The target was the UPF0102 protein HRbin30_01740, from bacteria.

Target sequence: MRRKATSAATGAVGEAIACRFLESRGYRVIDRNVFCRAGELDLVAWQGDTLVFVEVKTRTSEGLRATVESVHPGKQRRLLRAAEAYLARAGLCPRETRFDVVIVTGVGEETSCTLIIGAFEDRH

Starting minibinder sequence: MEELMKMPEERFKKLVSFLRKILEGEEREKLEKAVEEAERNGGLPMDFLDEMEEYIQKKHPEELERFYRIVFGLR

In silico complex, binder last:
Amino acid sequence: MRRKATSAATGAVGEAIACRFLESRGYRVIDRNVFCRAGELDLVAWQGDTLVFVEVKTRTSEGLRATVESVHPGKQRRLLRAAEAYLARAGLCPRETRFDVVIVTGVGEETSCTLIIGAFEDRH
Amino acid sequence: MEELMKMPEERFKKLVSFLRKILEGEEREKLEKAVEEAERNGGLPMDFLDEMEEYIQKKHPEELERFYRIVFGLR
């Protein structure tokens, strides 16, 4: 078995926490760790008639720098393209789509989540 | 060498305005010193921003979402 967590394994703890948090907020998570040609999608969820693509960021002891790099505009563009590929492949035509971010902070019982609704703007 | 968070002038002003509304007493004084230095150096120290994140999480958790939106340049 693997001795060191991959980036996917490290993110899996944060994603599980985020998934439970989102479900407590009325989201229905339908997909996780989706790999598309344009990039990866962490979580895909319904909130009512809106299909939401959720990026999960786990804050580490390294501070805000790591999180800033993970939401850079270049990453945002790749996420938009991945979401388009997902919709086409799944054959979904939601009334609206949206991109949210969940910041997971702390460890163990002191873990908390901050939800940033509509974090990325796709100019129509 | 202290690492700086560089950001567009509009975002910097928005962040400072936001922090001025929520910080009081000693924390407000720390902000004003950091702002004075940042105007000369072109950015706020990342350590200061980490301290502000921790403060807001503890004292004003309802403001944490807005803090992140401003710092990360999100909607």

Nothing was measured at the bench; all structures and effects on binding were computed.

The first mutant changed binder D to S at position 50, E to D at 53 and R to L at 69. Predicted binding deteriorated relative to the template, the best design so far and at this point the starting sequence. In the template, D50 hydrogen-bonded to the backbone of target L64, E53 formed a salt bridge with target R59, and R69 lay against target I116 and hydrogen-bonded to the I117 backbone. Shorter side chains might have fallen short of these partners, but the mutant could not be placed reliably on the target.

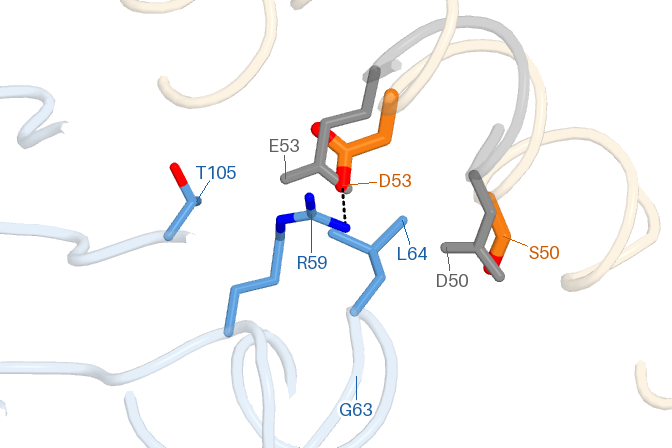
Binder E to D at 53 and D to S at 50 near target R59, G63 and L64, with old side chains gray, new ones orange and target residues blue. Only one of the repeated predictions is pictured each time, with dashes for its possible hydrogen bonds; only those that persist from model to model count as bonds in the text.

The binder bearing R to E at position 11 was predicted to hold the target about as well as the template did. Neither residue kept a steady contact from this site in helix 1, which probably explained why reversing the charge mattered so little.

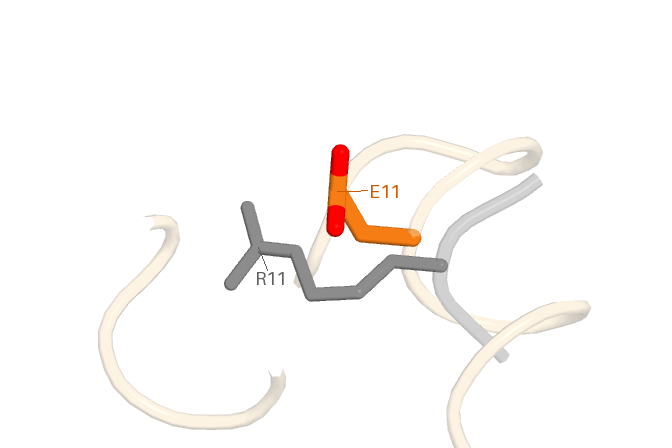
Binder R to E at 11, with no target residue close enough to show.

Modelled binding after M to I at position 46 was essentially the same. The methionine, in helix 3, rested against target L64 and R65. The shorter, branched isoleucine reached only R65, a difference that did not warrant a new template.

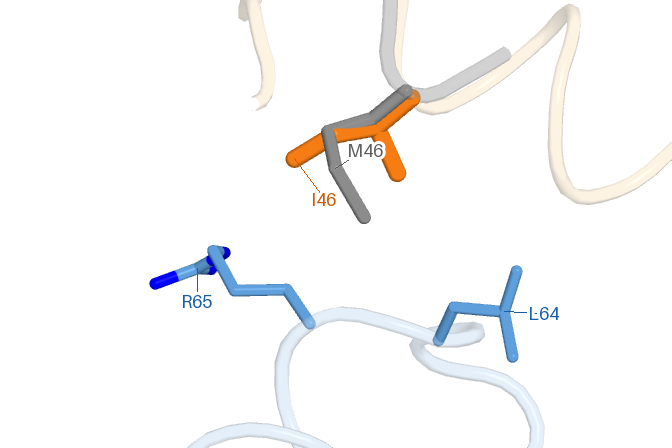
Binder M to I at 46, beside target L64 and R65.

The next mutant combined Q to S at position 57, L to T at 74 and R to S at 75. It showed a predicted loss of affinity. Binder Q57 had hydrogen-bonded to target T105 and S112, L74 had covered target I116 and A119, and R75 had formed a salt bridge with target E121. Small polar residues offered less reach, less nonpolar surface and no charge, although without a dependable model of the complex no single cause could be identified.

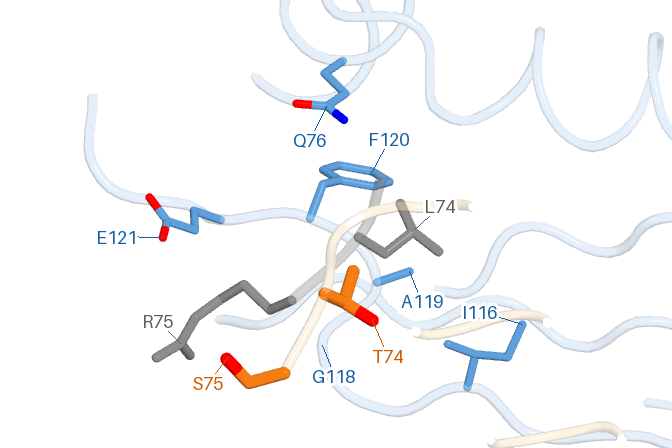
Binder L to T at 74 and R to S at 75, near target I116, A119 and E121.

With Y to Q at position 68, computed binding deteriorated sharply. The tyrosine projected from helix 4 onto a largely hydrophobic patch formed by target L64, I103, T114 and I116. The mutant had no well-defined binding position, suggesting that a flexible amide could not replace the broad aromatic ring.

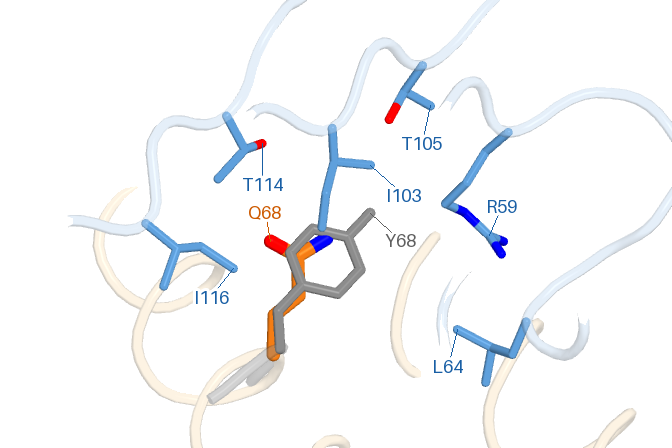
Binder Y to Q at 68, among target L64, I103, T114 and I116.

The binder carrying L to I at position 49 was expected to bind about as well as the template. In helix 3, leucine only grazed target L64, whereas isoleucine sat against it, and binder R75 gained a hydrogen bond to the backbone of target G118. These additions brought no clear benefit, and the substitution was not kept.

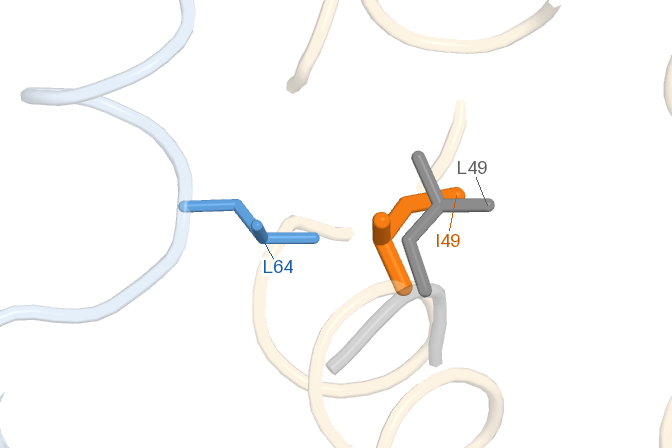
Binder L to I at 49, beside target L64.

Predicted binding after R to N at position 69 was weaker. From helix 4, arginine could lay its long chain along target I116 and still hydrogen-bond to the backbone of I117. Asparagine was probably too short to do both, though its placement remained uncertain.

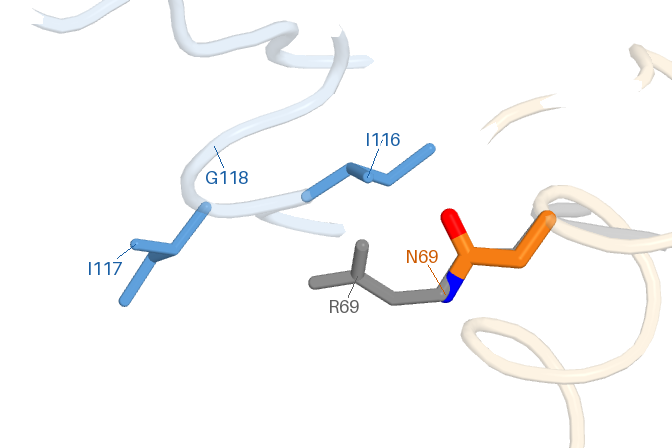
Binder R to N at 69, near target I116, I117 and G118.

The mutant with R to I at position 69 and R to Y at 75 showed a large loss of computed affinity. Isoleucine had no side-chain donor for the backbone of target I117, and tyrosine had no positive charge for target E121. No trustworthy complex emerged, so their separate contributions were unknown.

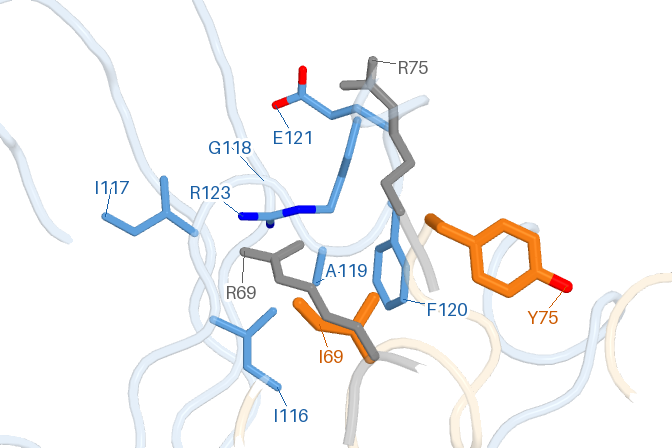
Binder R to I at 69 and R to Y at 75, along target I116 to E121.

For L to K at position 49 together with F to S at 72, the prediction was a steep decline in binding. Binder F72, in helix 4, had nestled against L64, T67, V68 and V71 of a target helix. Serine would have left that surface uncovered, while lysine would have brought a charge near target L64. Either could have contributed, and the model settled on no clear arrangement.

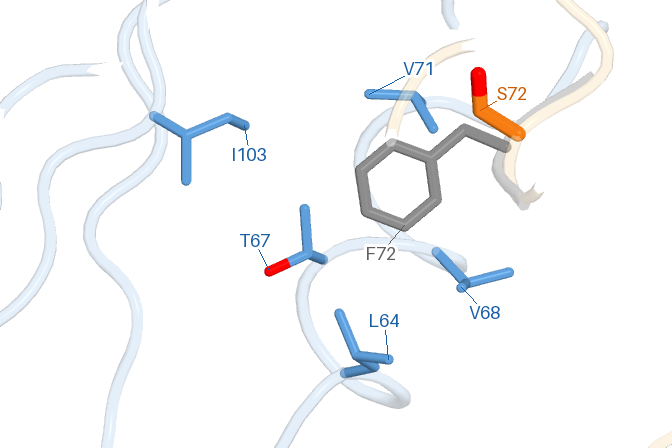
Binder F to S at 72, overlaid on the earlier design's pose, with target L64, T67, V68 and V71.

The binder bearing K to R at position 21 and M to F at 46 was predicted to grip the target better than the template did. Position 21, in helix 1, stayed out of steady contact. F46 kept the methionine's contacts with target L64 and R65 and extended them to V68. Wider coverage by the ring was a plausible explanation, though it was not tested alone. This mutant became the template.

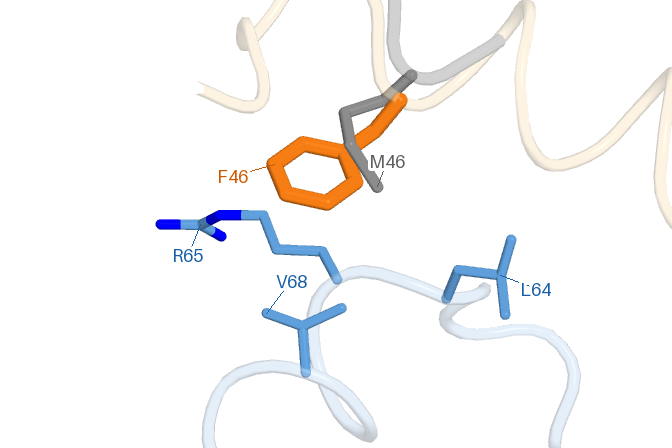
Binder M to F at 46, against target L64, R65 and V68.

Modelled binding after R to E at position 69 and F to W at 72 was much weaker. Glutamate could not donate arginine's hydrogen bond to the backbone of target I117. Tryptophan may have been too bulky for the space among target L64, T67, V68 and I103, where F72 now sat. Both explanations were tentative, since the mutant could not be positioned with confidence.

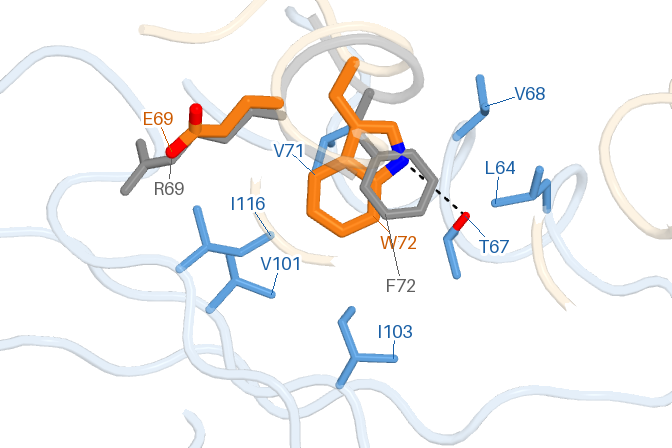
Binder F to W at 72 and R to E at 69, near target L64, T67, V68, I103 and I116.

Compared with the template, the binder carrying F to L at position 72 alone showed a predicted gain in affinity. Leucine kept contact with target T67 and V68, gave up L64 and I103, and reached V71. Nearby, binder Y68 settled against target L64 and binder L74 met target V71, although binder F46 lost touch with target V68. A smaller hydrophobic residue apparently let its neighbours fit better, and the substitution was carried forward.

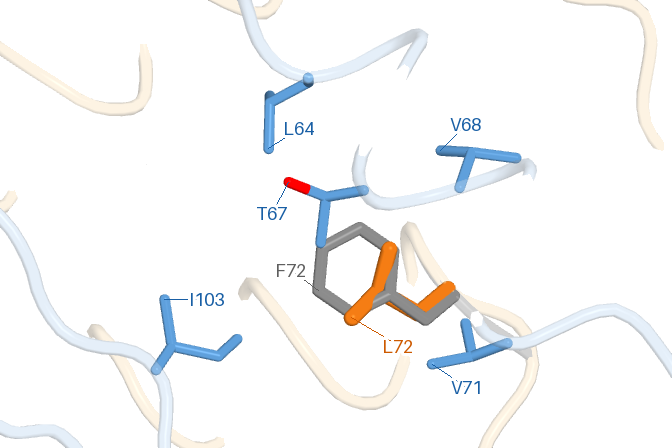
Binder F to L at 72, among target L64, T67, V68, V71 and I103.

The next mutant changed binder E to K at position 3, M to H at 5 and L to M at 64. Computed binding improved. In the N-terminal loop, K3 replaced a salt bridge to target R65 with a nearby like charge, and H5 touched target V68 as methionine had. Binder M64, like the leucine before it, only brushed target T114. Binder F46 regained target V68, while Q57 lost its hydrogen bonds to target T105 and S112. These contacts did not readily explain the gain. All three substitutions entered the template.

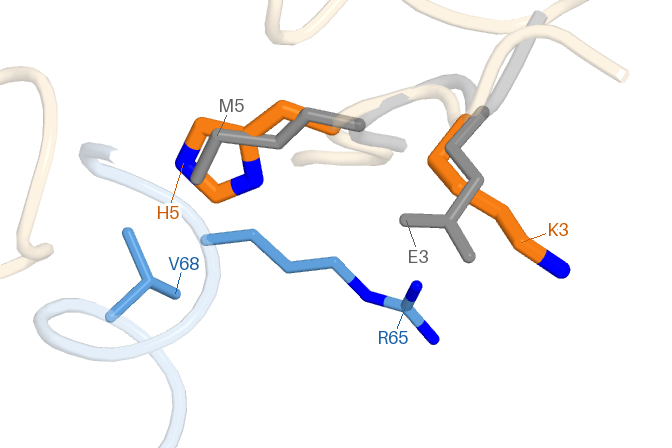
Binder E to K at 3 and M to H at 5, near target R65 and V68.

The binder bearing E to I at position 2, V to I at 35 and L to I at 44 was expected to bind much as the template did. None of these sites, in helix 2 and the loops, held a steady contact with the target before or after, and the template stayed unchanged.

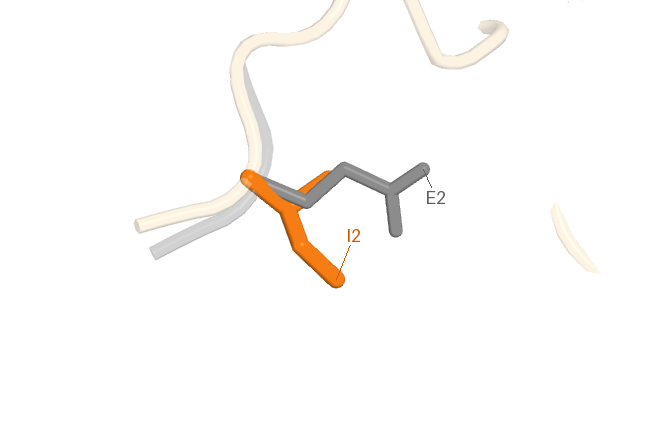
Binder E to I at 2, with no target residue within drawing range.

Predicted binding after Y to S at position 68 and R to Y at 75 was far weaker. Binder Y75 preserved the backbone hydrogen bond with target A119 and hydrogen-bonded to E121. S68, however, lost target L64 and scarcely reached I103, T114 and I116. Elsewhere, binder L74 gained target F120, and D50 lost a salt bridge to target R59. Removal of the ring at 68 was the likelier cause, in keeping with the earlier glutamine mutant.

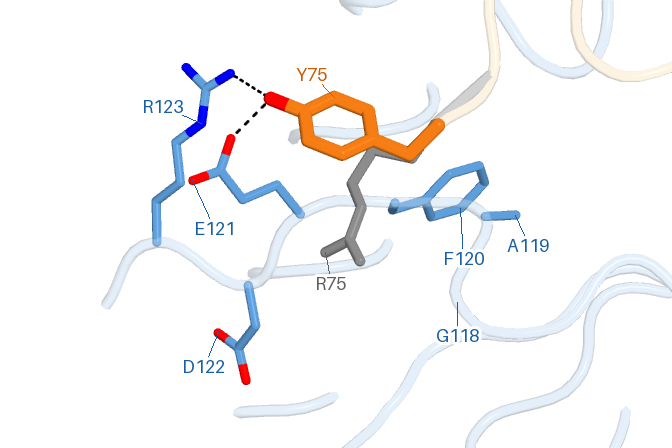
Binder R to Y at 75, beside target A119, F120 and E121.

The mutant with E to D at position 54 showed no appreciable change in modelled affinity. The substitution preserved the charge at a helix 3 site where neither residue steadily touched the target. It was not retained.

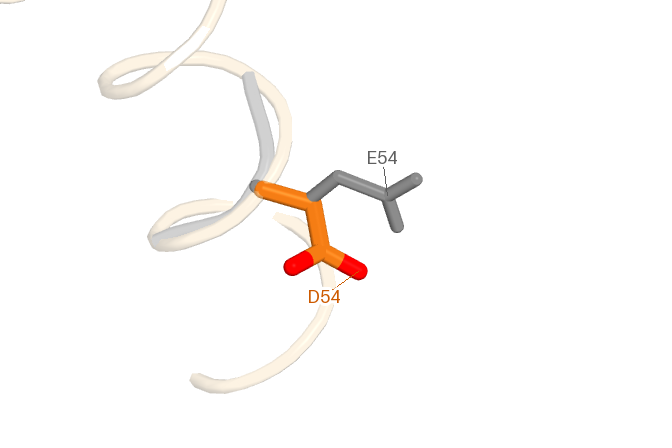
Binder E to D at 54, with no target residue near enough to draw.

With K to P at position 3 and F to Y at 46, predicted binding held steady. Proline removed the like charge while still touching target R65, tyrosine covered target L64, R65 and V68 as phenylalanine had, and binder Q57 recovered its hydrogen bond to target S112. Either ring seemed acceptable at 46, and the template was kept.

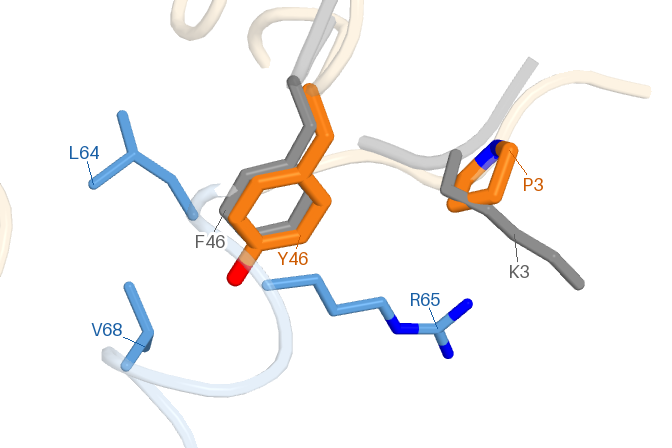
Binder F to Y at 46 and K to P at 3, near target L64, R65 and V68.

The binder bearing only V to I at position 35 and L to I at 44 was predicted to bind about as well as the template. These conservative exchanges again made no lasting contact with the target and were set aside.

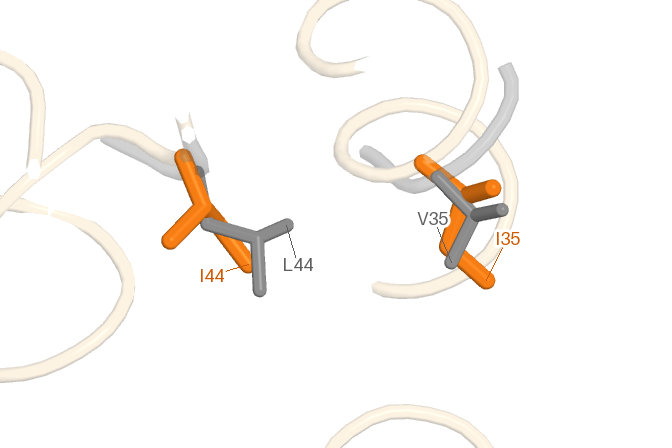
Binder V to I at 35 and L to I at 44, with no target residue close enough to appear.

Computed binding after D to E at position 50, R to A at 69 and L to Q at 72 was much weaker. Binder D50 had paired with target R59 and hydrogen-bonded to the backbone of target L64, a geometry that a longer acid might have disturbed. Alanine could not span target I116 and I117, and glutamine put a polar group where leucine had met target T67 and V68. The complex was too uncertain to separate these effects.

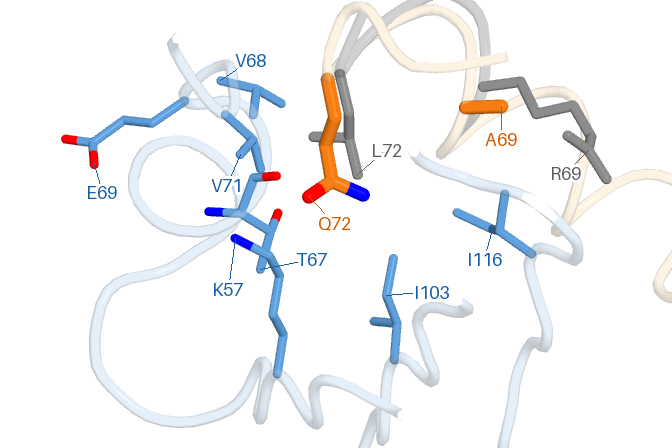
Binder L to Q at 72 and R to A at 69, near target T67, V68 and I116.

The best design overall thus carried E to K at position 3, M to H at 5, K to R at 21, M to F at 46, L to M at 64 and F to L at 72. It was predicted to bind far more strongly than the starting design, with a confidently modelled interface.

Final sequence: MEKLHKMPEERFKKLVSFLRRILEGEEREKLEKAVEEAERNGGLPFDFLDEMEEYIQKKHPEEMERFYRIVLGLR

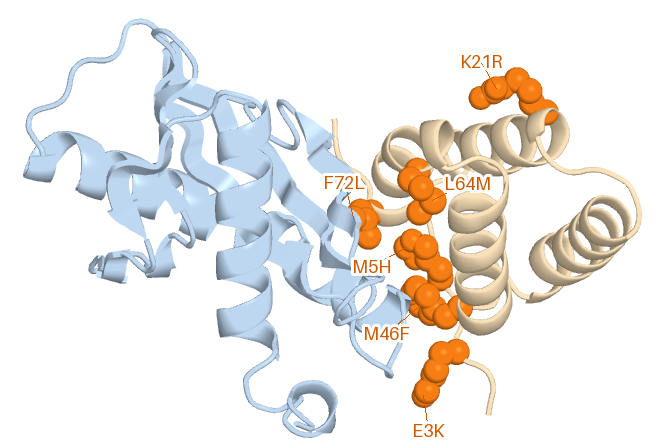
The final complex, with the target pale blue, the binder pale orange and side chains that differ from the start as orange spheres.

For this target, the predictions favored well-fitted hydrophobic cover: a tyrosine at binder position 68 over target L64, I103, T114 and I116, and a leucine at 72 against target T67 and V68. They also favored an aromatic ring at 46 across target L64, R65 and V68, though that evidence came from combined substitutions. Among polar contacts, arginine at binder 69, reaching the backbone of target I117, had the clearest support. The best design also kept acidic D50 and E53 beside target R59, L74 against target V71, I116 and A119, and R75 at target A119 and E121, but none of these was tested alone. A salt bridge to target R65 appeared dispensable. The predictions argued against replacing R69 or shrinking Y68 to a polar residue and, less directly, against a polar residue or tryptophan at 72.